Interviewer: The target is the anti-anti-sigma regulatory factor from Micromonospora, with this sequence: MSRMTCEVREGSPVTVVRLHGGLDLSSMRSVHRALDRCLVAQPDALVVDLGDVTVRDRLALSVFAAAARRAAGWPAVPFVLCAPPPEAASWLAESTAGRAVPVRRDVAEAARTAGAPPRPAYGPGWSP

The starting minibinder is: MSEEQIKEIKEVVKEAVKEEVKRSKRKDPEEVIKRLKEVYRNLSGEGGNEELEEEIVEFYKKNR

The predicted pose of the binder on its target:
């Protein structure tokens, strides 16, 4: 089984989930559960740091599309990914599902913009 | 799981189907189907639904 660690730091103005390890179909369930628990708590904003993630199966990135749709439901929770590795960045820029998911460069940027209306997650300056 | 949650998961999986069709035209359809069913089960938790899984399979077959 792929190993995935979900480190949650609850706080204000944001809750940060830092993911470590391989993301594939066997590990995406633990990510899903961690994000669901965070969203149920209704934080002011939820930031997911992907800086230490290796994408092993692109299909597993669907967990973030599901989280974004859940976060947009009433009452809405601002939801953003940050520090995506190359495969995740490609998915965010090129897929229909990924284009709907907000992204920022790092946690500091995401925290500064927490609660702001999200902008489209991609653009010319977002190339690796 | 509510009807609304099921609808949202179906939409996520349908988008994943579209991506797999673009990327997996030369891959074994049975392998793609197996992986798509696993995505659905992972997002719906332990309450997987065989009828909904078949709906996903039919959507893939129509769109490939």
């Amino acid at each position: 089984m792929s190993r995935m660690t979900c480190e949650v730091r609850e706080g204000s103005p944001v809750t940060v989930v830092r993911l470590h390890g391989g993301l594939d179909l066997s590990s995406m369930r633990s990510v899903h559960r961690a994000l669901d628990r965070c969203l149920v708590a209704q934080p002011d904003a939820l930031v997911v740091d992907l800086g230490d993630v290796t994408v092993r199966d692109r299909l597993a990135l669907s967990v973030f599309a599901a989280a974004a749709r859940r976060a947009a439901g009433w009452p809405a929770v601002p939801f953003v990914l940050c520090a995506p590795p190359p495969e995740a960045a490609s998915w965010l820029a090129e897929s229909t599902a990924g284009r709907a998911v907000p992204v920022r460069r790092d946690v500091a940027e995401a925290a500064r913009t927490a609660g702001a209306p999200p902008r489209p997650a991609y653009g010319p300056g977002w190339s690796p | 799981m509510s009807e609304e949650q099921i609808k949202e998961i179906k939409e996520v999986v349908k988008e994943a189907v579209k991506e797999e069709v673009k990327r997996s035209k030369r891959k074994d359809p049975e392998e793609v189907i197996k992986r798509l069913k696993e995505v659905y089960r992972n997002l719906s938790g332990e309450g997987g639904n065989e009828e909904l899984e078949e709906e996903i399979v039919e959507f893939y077959k129509k769109n490939r």

Designer: Every structure and every effect on binding described here is computed rather than measured.

Interviewer: The first step is E15G, in the binder's first helix. What happens?

Designer: Predicted binding stays about the same. Binder E15 rests against target T96 and A97, whereas glycine makes no lasting contact, which suggests that those contacts contribute little in this pose. The starting design remains the best design so far.

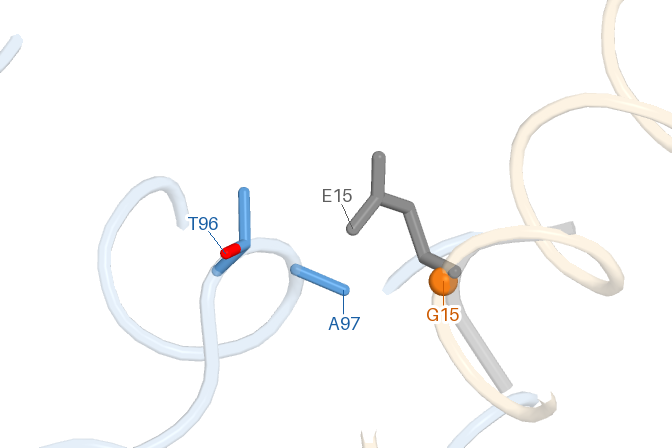
Binder edit E15G is shown with the old side chain in gray, the new residue in orange and target T96 and A97 in blue. The close-ups each come from a single predicted structure, whose polar contacts are dashed; only those that persist from model to model count as bonds in the text.

Interviewer: What about G48S, in a binder loop?

Designer: It makes no real difference to predicted binding. Neither glycine nor serine is in steady contact with the target, so the added hydroxyl has no evident partner there. The edit is not kept.

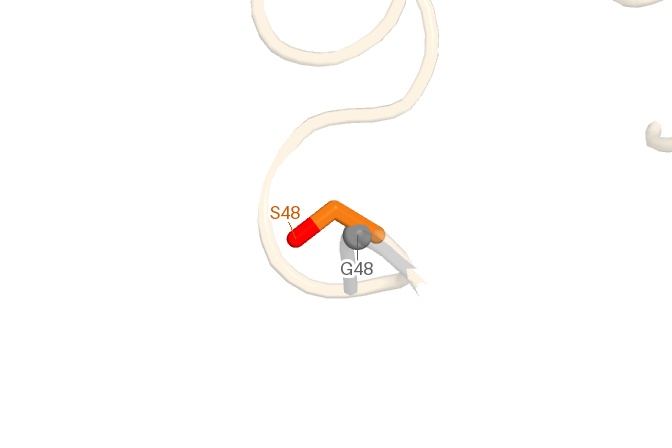
Binder edit G48S is shown with no target residue close enough to draw.

Interviewer: How does E20V fare, back in the first helix?

Designer: That variant is predicted to bind far more weakly. Valine lies against target L59, as the glutamate does, but contacts disappear elsewhere: binder E15 leaves target T96, binder R35 leaves target L25, and binder L36 leaves target L59. A hydrophobic residue might seem a natural neighbor for leucine, yet valine is less suited to a helix and may disturb how the binder sits.

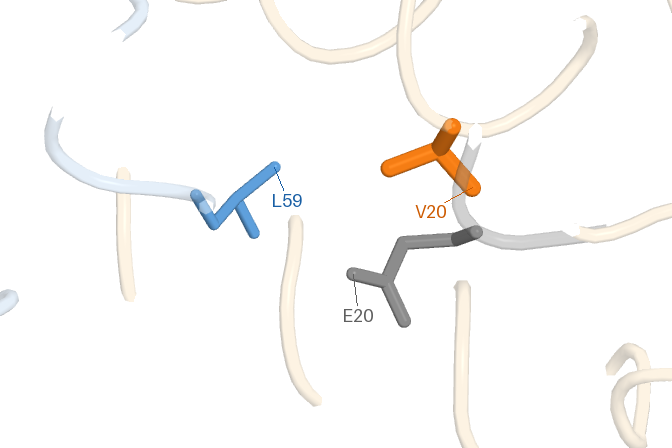
Binder edit E20V is shown beside target L59.

Interviewer: And the same edit within E19P/E20V?

Designer: This pair is also predicted to bind much more weakly. The original glutamates touch target S95 and L59, respectively, but the variant cannot be placed reliably, so its contacts are unknown. Proline tends to disrupt helices, though E20V is so costly alone that I cannot assign E19P a share.

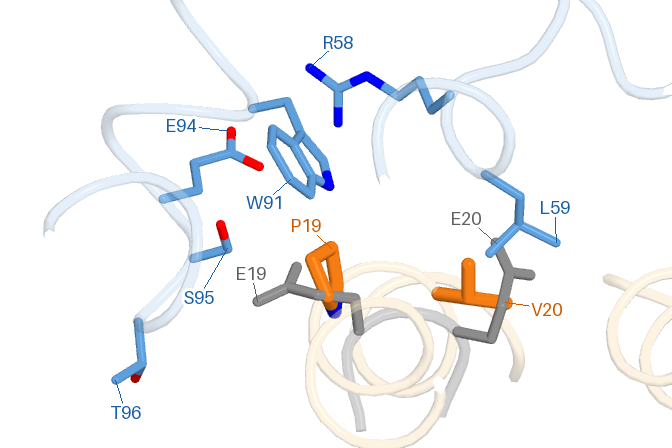
Binder edits E19P/E20V are shown with target R58, L59, W91, E94, S95 and T96.

Interviewer: Q5W/R35L changes both helices. What is the result?

Designer: Far weaker binding is predicted. Binder Q5 only grazes target R70, while tryptophan settles against it. In the second helix, binder R35 lies along target L25 and L59 and forms a salt bridge with target D57; leucine keeps only the L59 contact. Binder E15 also loses target T96, and binder L36 loses target L59. The missing charge pair is a plausible cause, but this step does not separate the edits.

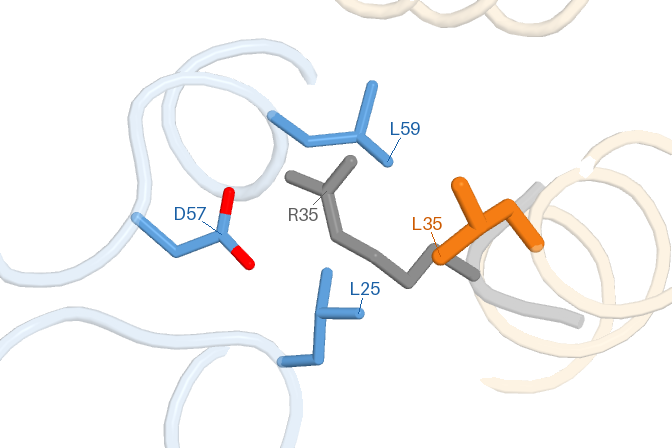
Binder edit R35L is shown with target L25, D57 and L59.

Interviewer: What does V12Y/E15D do in the first helix?

Designer: The binder is predicted to bind much more weakly, and its position on the target becomes uncertain. Binder V12 normally nestles among target S62, A65, A66 and R69, close to a helix surface where tyrosine may be too large. Aspartate also shortens the binder side chain that reaches target T96 and A97. Since glycine is tolerated at position 15, I suspect the tyrosine more.

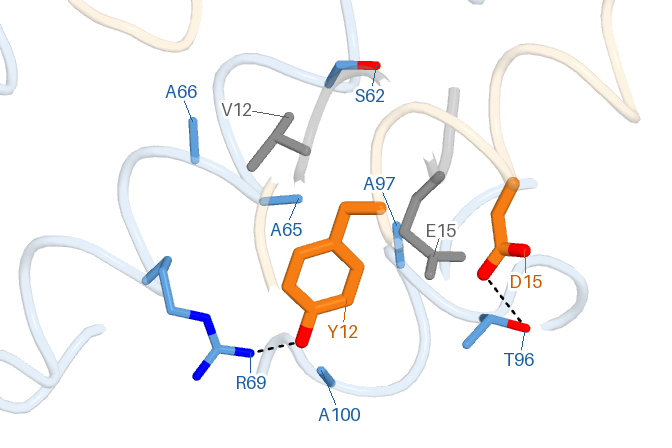
Binder edits V12Y/E15D are shown with target residues including S62, A65, A66, R69, T96 and A97.

Interviewer: And R35S/L36Y, side by side in the second helix?

Designer: Together they are predicted to weaken binding. Serine hardly reaches target L25 and L59 and gives up the salt bridge to target D57. Tyrosine preserves the contact that binder L36 makes with target L59, while binder V39 loses its own. Serine is probably too short to stand in for arginine, although the bulky tyrosine could contribute too.

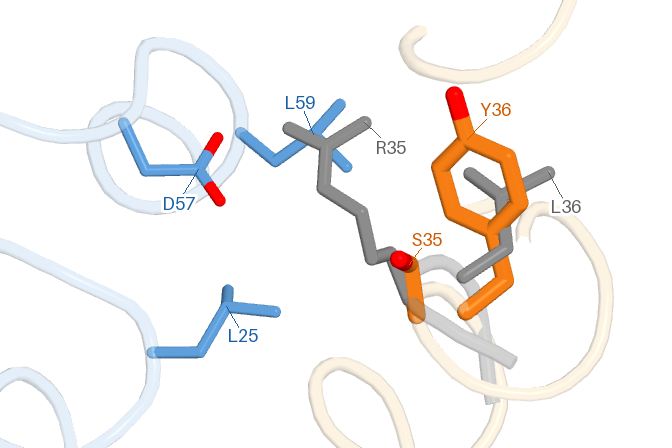
Binder edits R35S/L36Y are shown with target L25, D57 and L59.

Interviewer: E8K/E19R reverses charges along the first helix. How does that turn out?

Designer: It is predicted to bind far more weakly. The edits replace binder E8, which forms a salt bridge with target R69, and binder E19, which touches target S95. No dependable pose emerges to show what the new side chains do. Repulsion from this arginine-rich target surface is possible, but neither edit can be blamed individually.

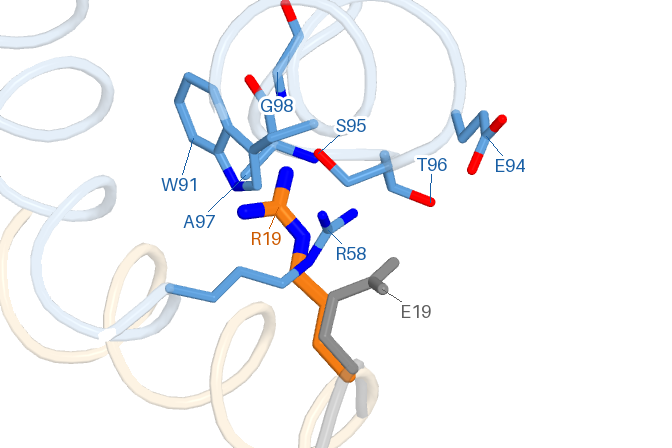
Binder edit E19R is laid onto the earlier design's pose, near target R58, W91 and E94 through G98.

Interviewer: What comes of V12L/R35Y?

Designer: Predicted binding is much weaker, with no trustworthy placement of the binder. Leucine adds bulk where binder V12 meets target A65 and A66, and tyrosine cannot supply the positive charge that binder R35 offers target D57. Either could matter.

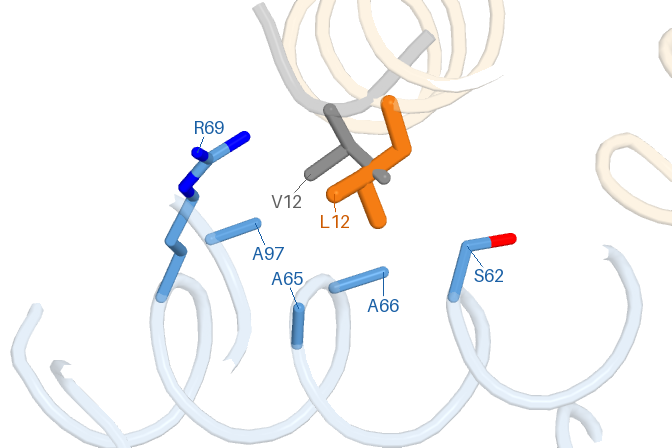
Binder edit V12L is shown with target S62, A65, A66, R69 and A97.

Interviewer: How about R23Y/N42Y, with an edit in each helix?

Designer: This variant is expected to bind far more weakly. Tyrosine at binder position 23 still touches target R58 and removes a close approach of positive charges, but it loses the salt bridge to target E87. Binder N42 touches target M28 and forms hydrogen bonds to target R29 and the L25 backbone; its replacement merely leans on R29. The bridge from binder E8 to target R69 also goes. The aromatic contacts apparently fail to make up for the lost polar ones.

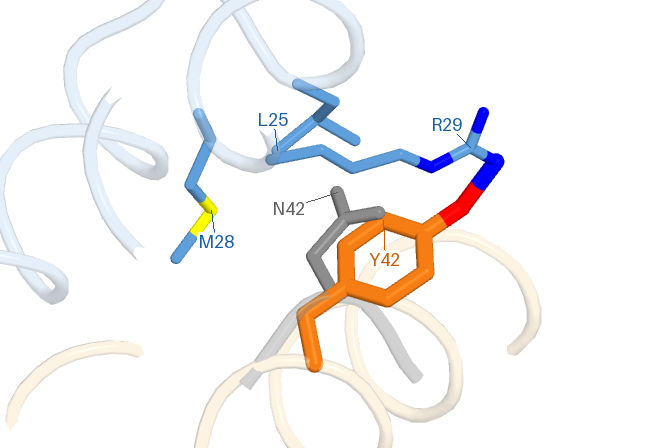
Binder edit N42Y is shown with target L25, M28 and R29.

Interviewer: A16V/E38Q also spans the two helices. What does it give?

Designer: It is predicted to bind about as tightly as the best design so far, and is not kept. Binder position 16 only brushes target L59 and S62 with either side chain, and glutamine at 38 keeps the contact with target L25, which seems not to need a charge. Binder E19 gains target T96. Meanwhile binder V12 loses target S62, binder L36 loses target L59, and binder N42 loses its hydrogen bond to target R29, all with little net effect.

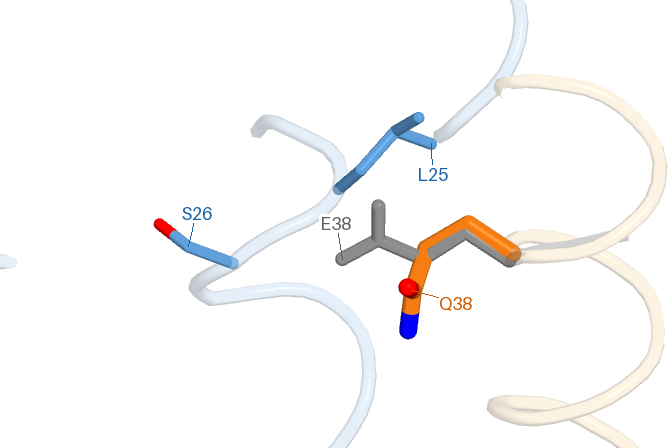
Binder edit E38Q is shown with target L25 and S26.

Interviewer: What happens with E19V/E38P?

Designer: The prediction is for weaker binding. Valine at binder position 19 meets target W91 and E94 in place of S95, and proline at 38 still touches target L25. New interactions appear, including a salt bridge from binder E20 to target R58, but binder E8 no longer lies against target R69, nor binder R35 against target L25. Proline may strain the second helix, though the contacts alone do not explain the result.

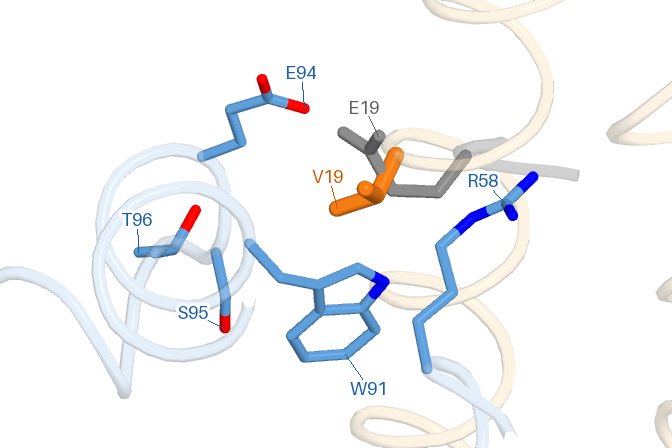
Binder edit E19V is shown with target R58, W91, E94, S95 and T96.

Interviewer: R23K/R35K exchanges arginines for lysines. What is the effect?

Designer: The lysine version is predicted to bind more weakly. Binder K35 retains target L25, L59 and the D57 salt bridge. Binder K23 loses both the bridge to target E87 and the snug contact with target R58, while staying near that residue's positive charge. That points toward position 23, although lysine could also be an imperfect substitute at 35.

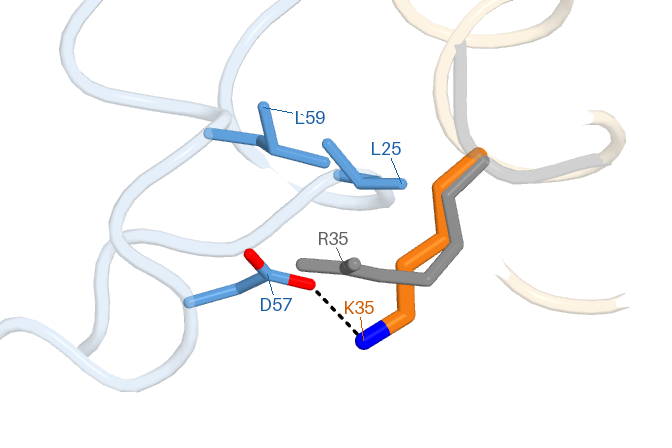
Binder edit R35K is shown with target L25, D57 and L59.

Interviewer: And E15K/E20R, in the first helix?

Designer: Much weaker binding is predicted, and the complex has no reliable arrangement. The original glutamates meet target T96, A97 and L59, with target R58 and R99 in the neighborhood. Making both positive may create repulsion, but that is only an inference from the earlier pose.

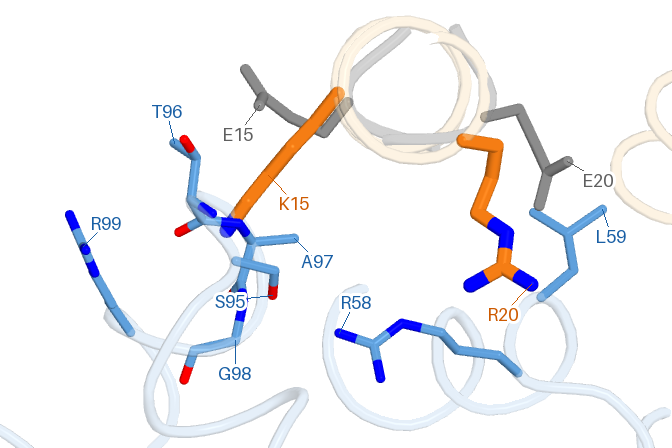
Binder edits E15K/E20R are laid onto the earlier design's pose, near target R58, L59 and S95 through R99.

Interviewer: What does V12I do on its own?

Designer: Predicted binding is essentially unchanged, although the pose shifts. Isoleucine keeps target S62 and A66 and trades A65 and R69 for H32 and V63. Binder E8 switches its salt bridge from target R69 to R70, while binder E11 picks up R69. The binder seems to accommodate the extra carbon by moving. This edit is not carried forward.

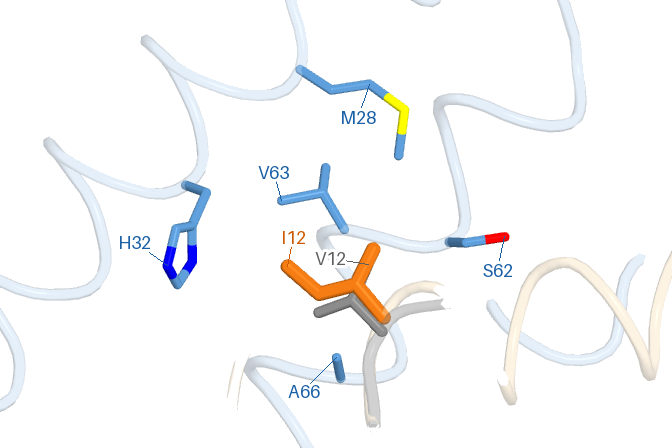
Binder edit V12I is shown with target M28, H32, S62, V63 and A66, with the old binder laid onto the new pose.

Interviewer: How does E20Y/R41W compare?

Designer: It is predicted to bind more weakly. Tyrosine touches target L59 as binder E20 does. In the second helix, binder R41 only skims target R29, and tryptophan finds no stable contact. These small differences leave the loss unexplained, though E20V likewise suggests that touching L59 is not enough at position 20.

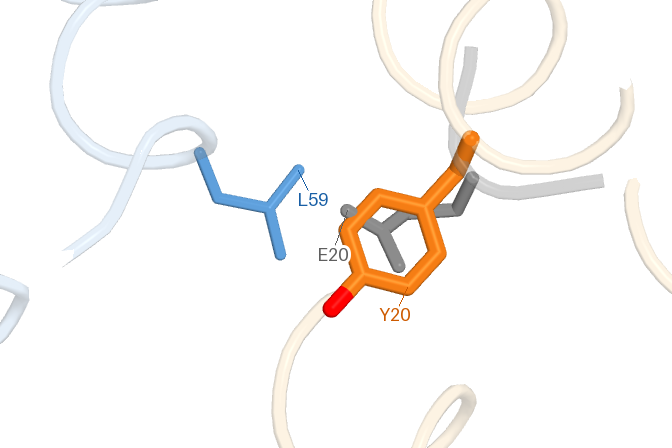
Binder edit E20Y is shown beside target L59.

Interviewer: What about R35M alone?

Designer: That single edit is predicted to make binding far weaker, and it leaves the pose unresolved. Methionine is long and flexible but uncharged. Arginine probably suits this site because its hydrocarbon stem can lie over target L25 and L59 while its charged tip pairs with target D57. The best design so far is still the starting one.

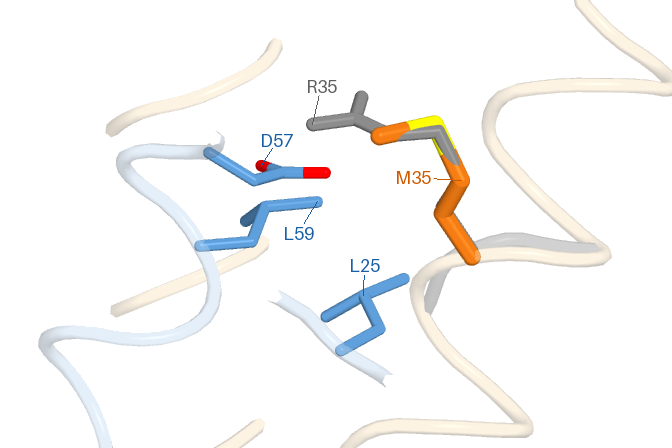
Binder edit R35M is shown with target L25, D57 and L59.

Interviewer: E8R/S24G changes the first helix and the loop after it. What is the result?

Designer: This variant is predicted to bind more tightly and becomes the best design so far. The pose shifts: where binder E8 pairs with target R69, R8 forms a salt bridge with target D36 and lies against target R70, despite their like charges. Binder V12 trades target A65 for V63, binder E15 moves from target T96 to A65 and A66, and binder R35 loses target L25.

Binder position 24 has no steady contact as serine or glycine. The new salt bridge is an appealing explanation, but glycine may help the loop adjust, so the credit belongs to the pair. Nor is a positive charge at position 8 sufficient, given E8K/E19R.

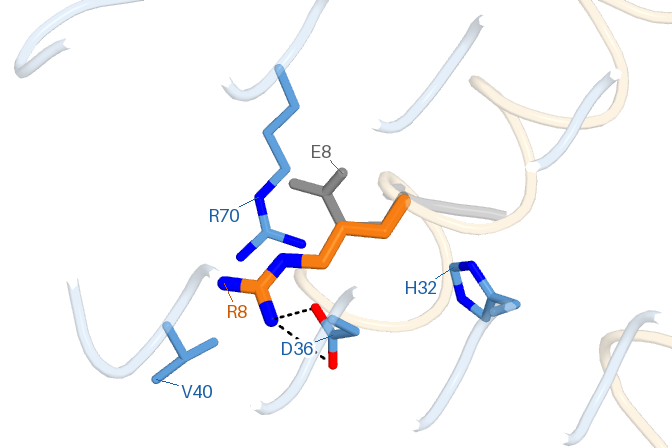
Binder edit E8R is shown with target H32, D36, V40 and R70, with the old binder laid onto the new pose.

Interviewer: With those edits carried forward, what does L36A do in the second helix?

Designer: Tighter binding is predicted, and the edit is kept. In the shifted pose, binder L36 no longer has a steady target contact, and alanine has none either. Farther along the helix, binder L43 gains a contact with target R29. The smaller side chain may let the helices settle differently, so the effect looks indirect.

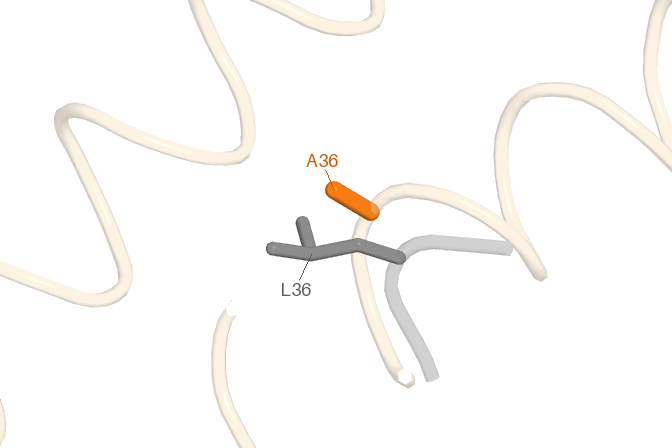
Binder edit L36A is shown with no target residue close enough to draw.

Interviewer: Which design is best overall?

Designer: The one carrying E8R/S24G/L36A. It is predicted to bind far more tightly than the start, with a confidently modelled interface. Its sequence is: MSEEQIKRIKEVVKEAVKEEVKRGKRKDPEEVIKRAKEVYRNLSGEGGNEELEEEIVEFYKKNR

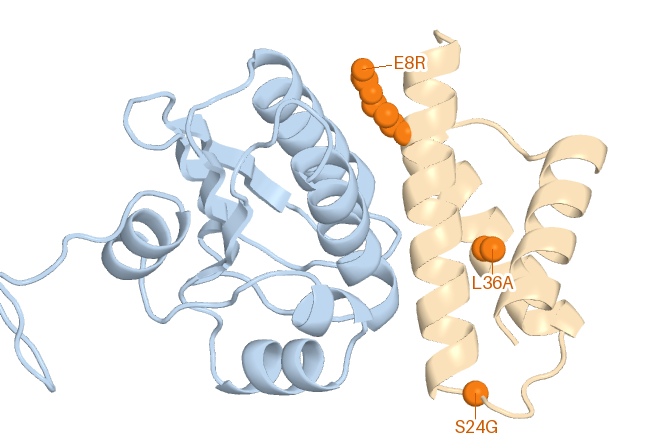
The final complex is shown with the target in pale blue, the binder in pale orange and the side chains changed by E8R/S24G/L36A as orange spheres.

Interviewer: So what does this target want from a binder?

Designer: The predictions favor two helices that cover a hydrophobic patch and pair with the charges around it. On the first, a compact hydrophobic residue at binder position 12 fits target S62, V63 and A66; valine serves, and isoleucine is tolerated in the starting design. On the second, binder V39 covers target L25, M28 and L59, while binder L43 meets target M28, R29 and H32, though neither is varied here.

Around that patch, single edits give the clearest support for keeping binder R35, paired with target D57, and binder E20, beside target L59. The predictions also favor arginine at binder position 8, reaching target D36, together with glycine at 24, and a small residue at binder position 36. In the final pose, binder E15 forms a salt bridge with target R69 and binder E19 hydrogen-bonds to target T96, so glutamate appears to suit both, even though E15 is dispensable in the starting pose.

They argue against an uncharged residue at binder position 35 and against valine at 20. With less certainty, because those edits come in pairs, they also disfavor leucine or tyrosine at 12, proline within either helix, positive charges at 15, 19 and 20, and replacing R23.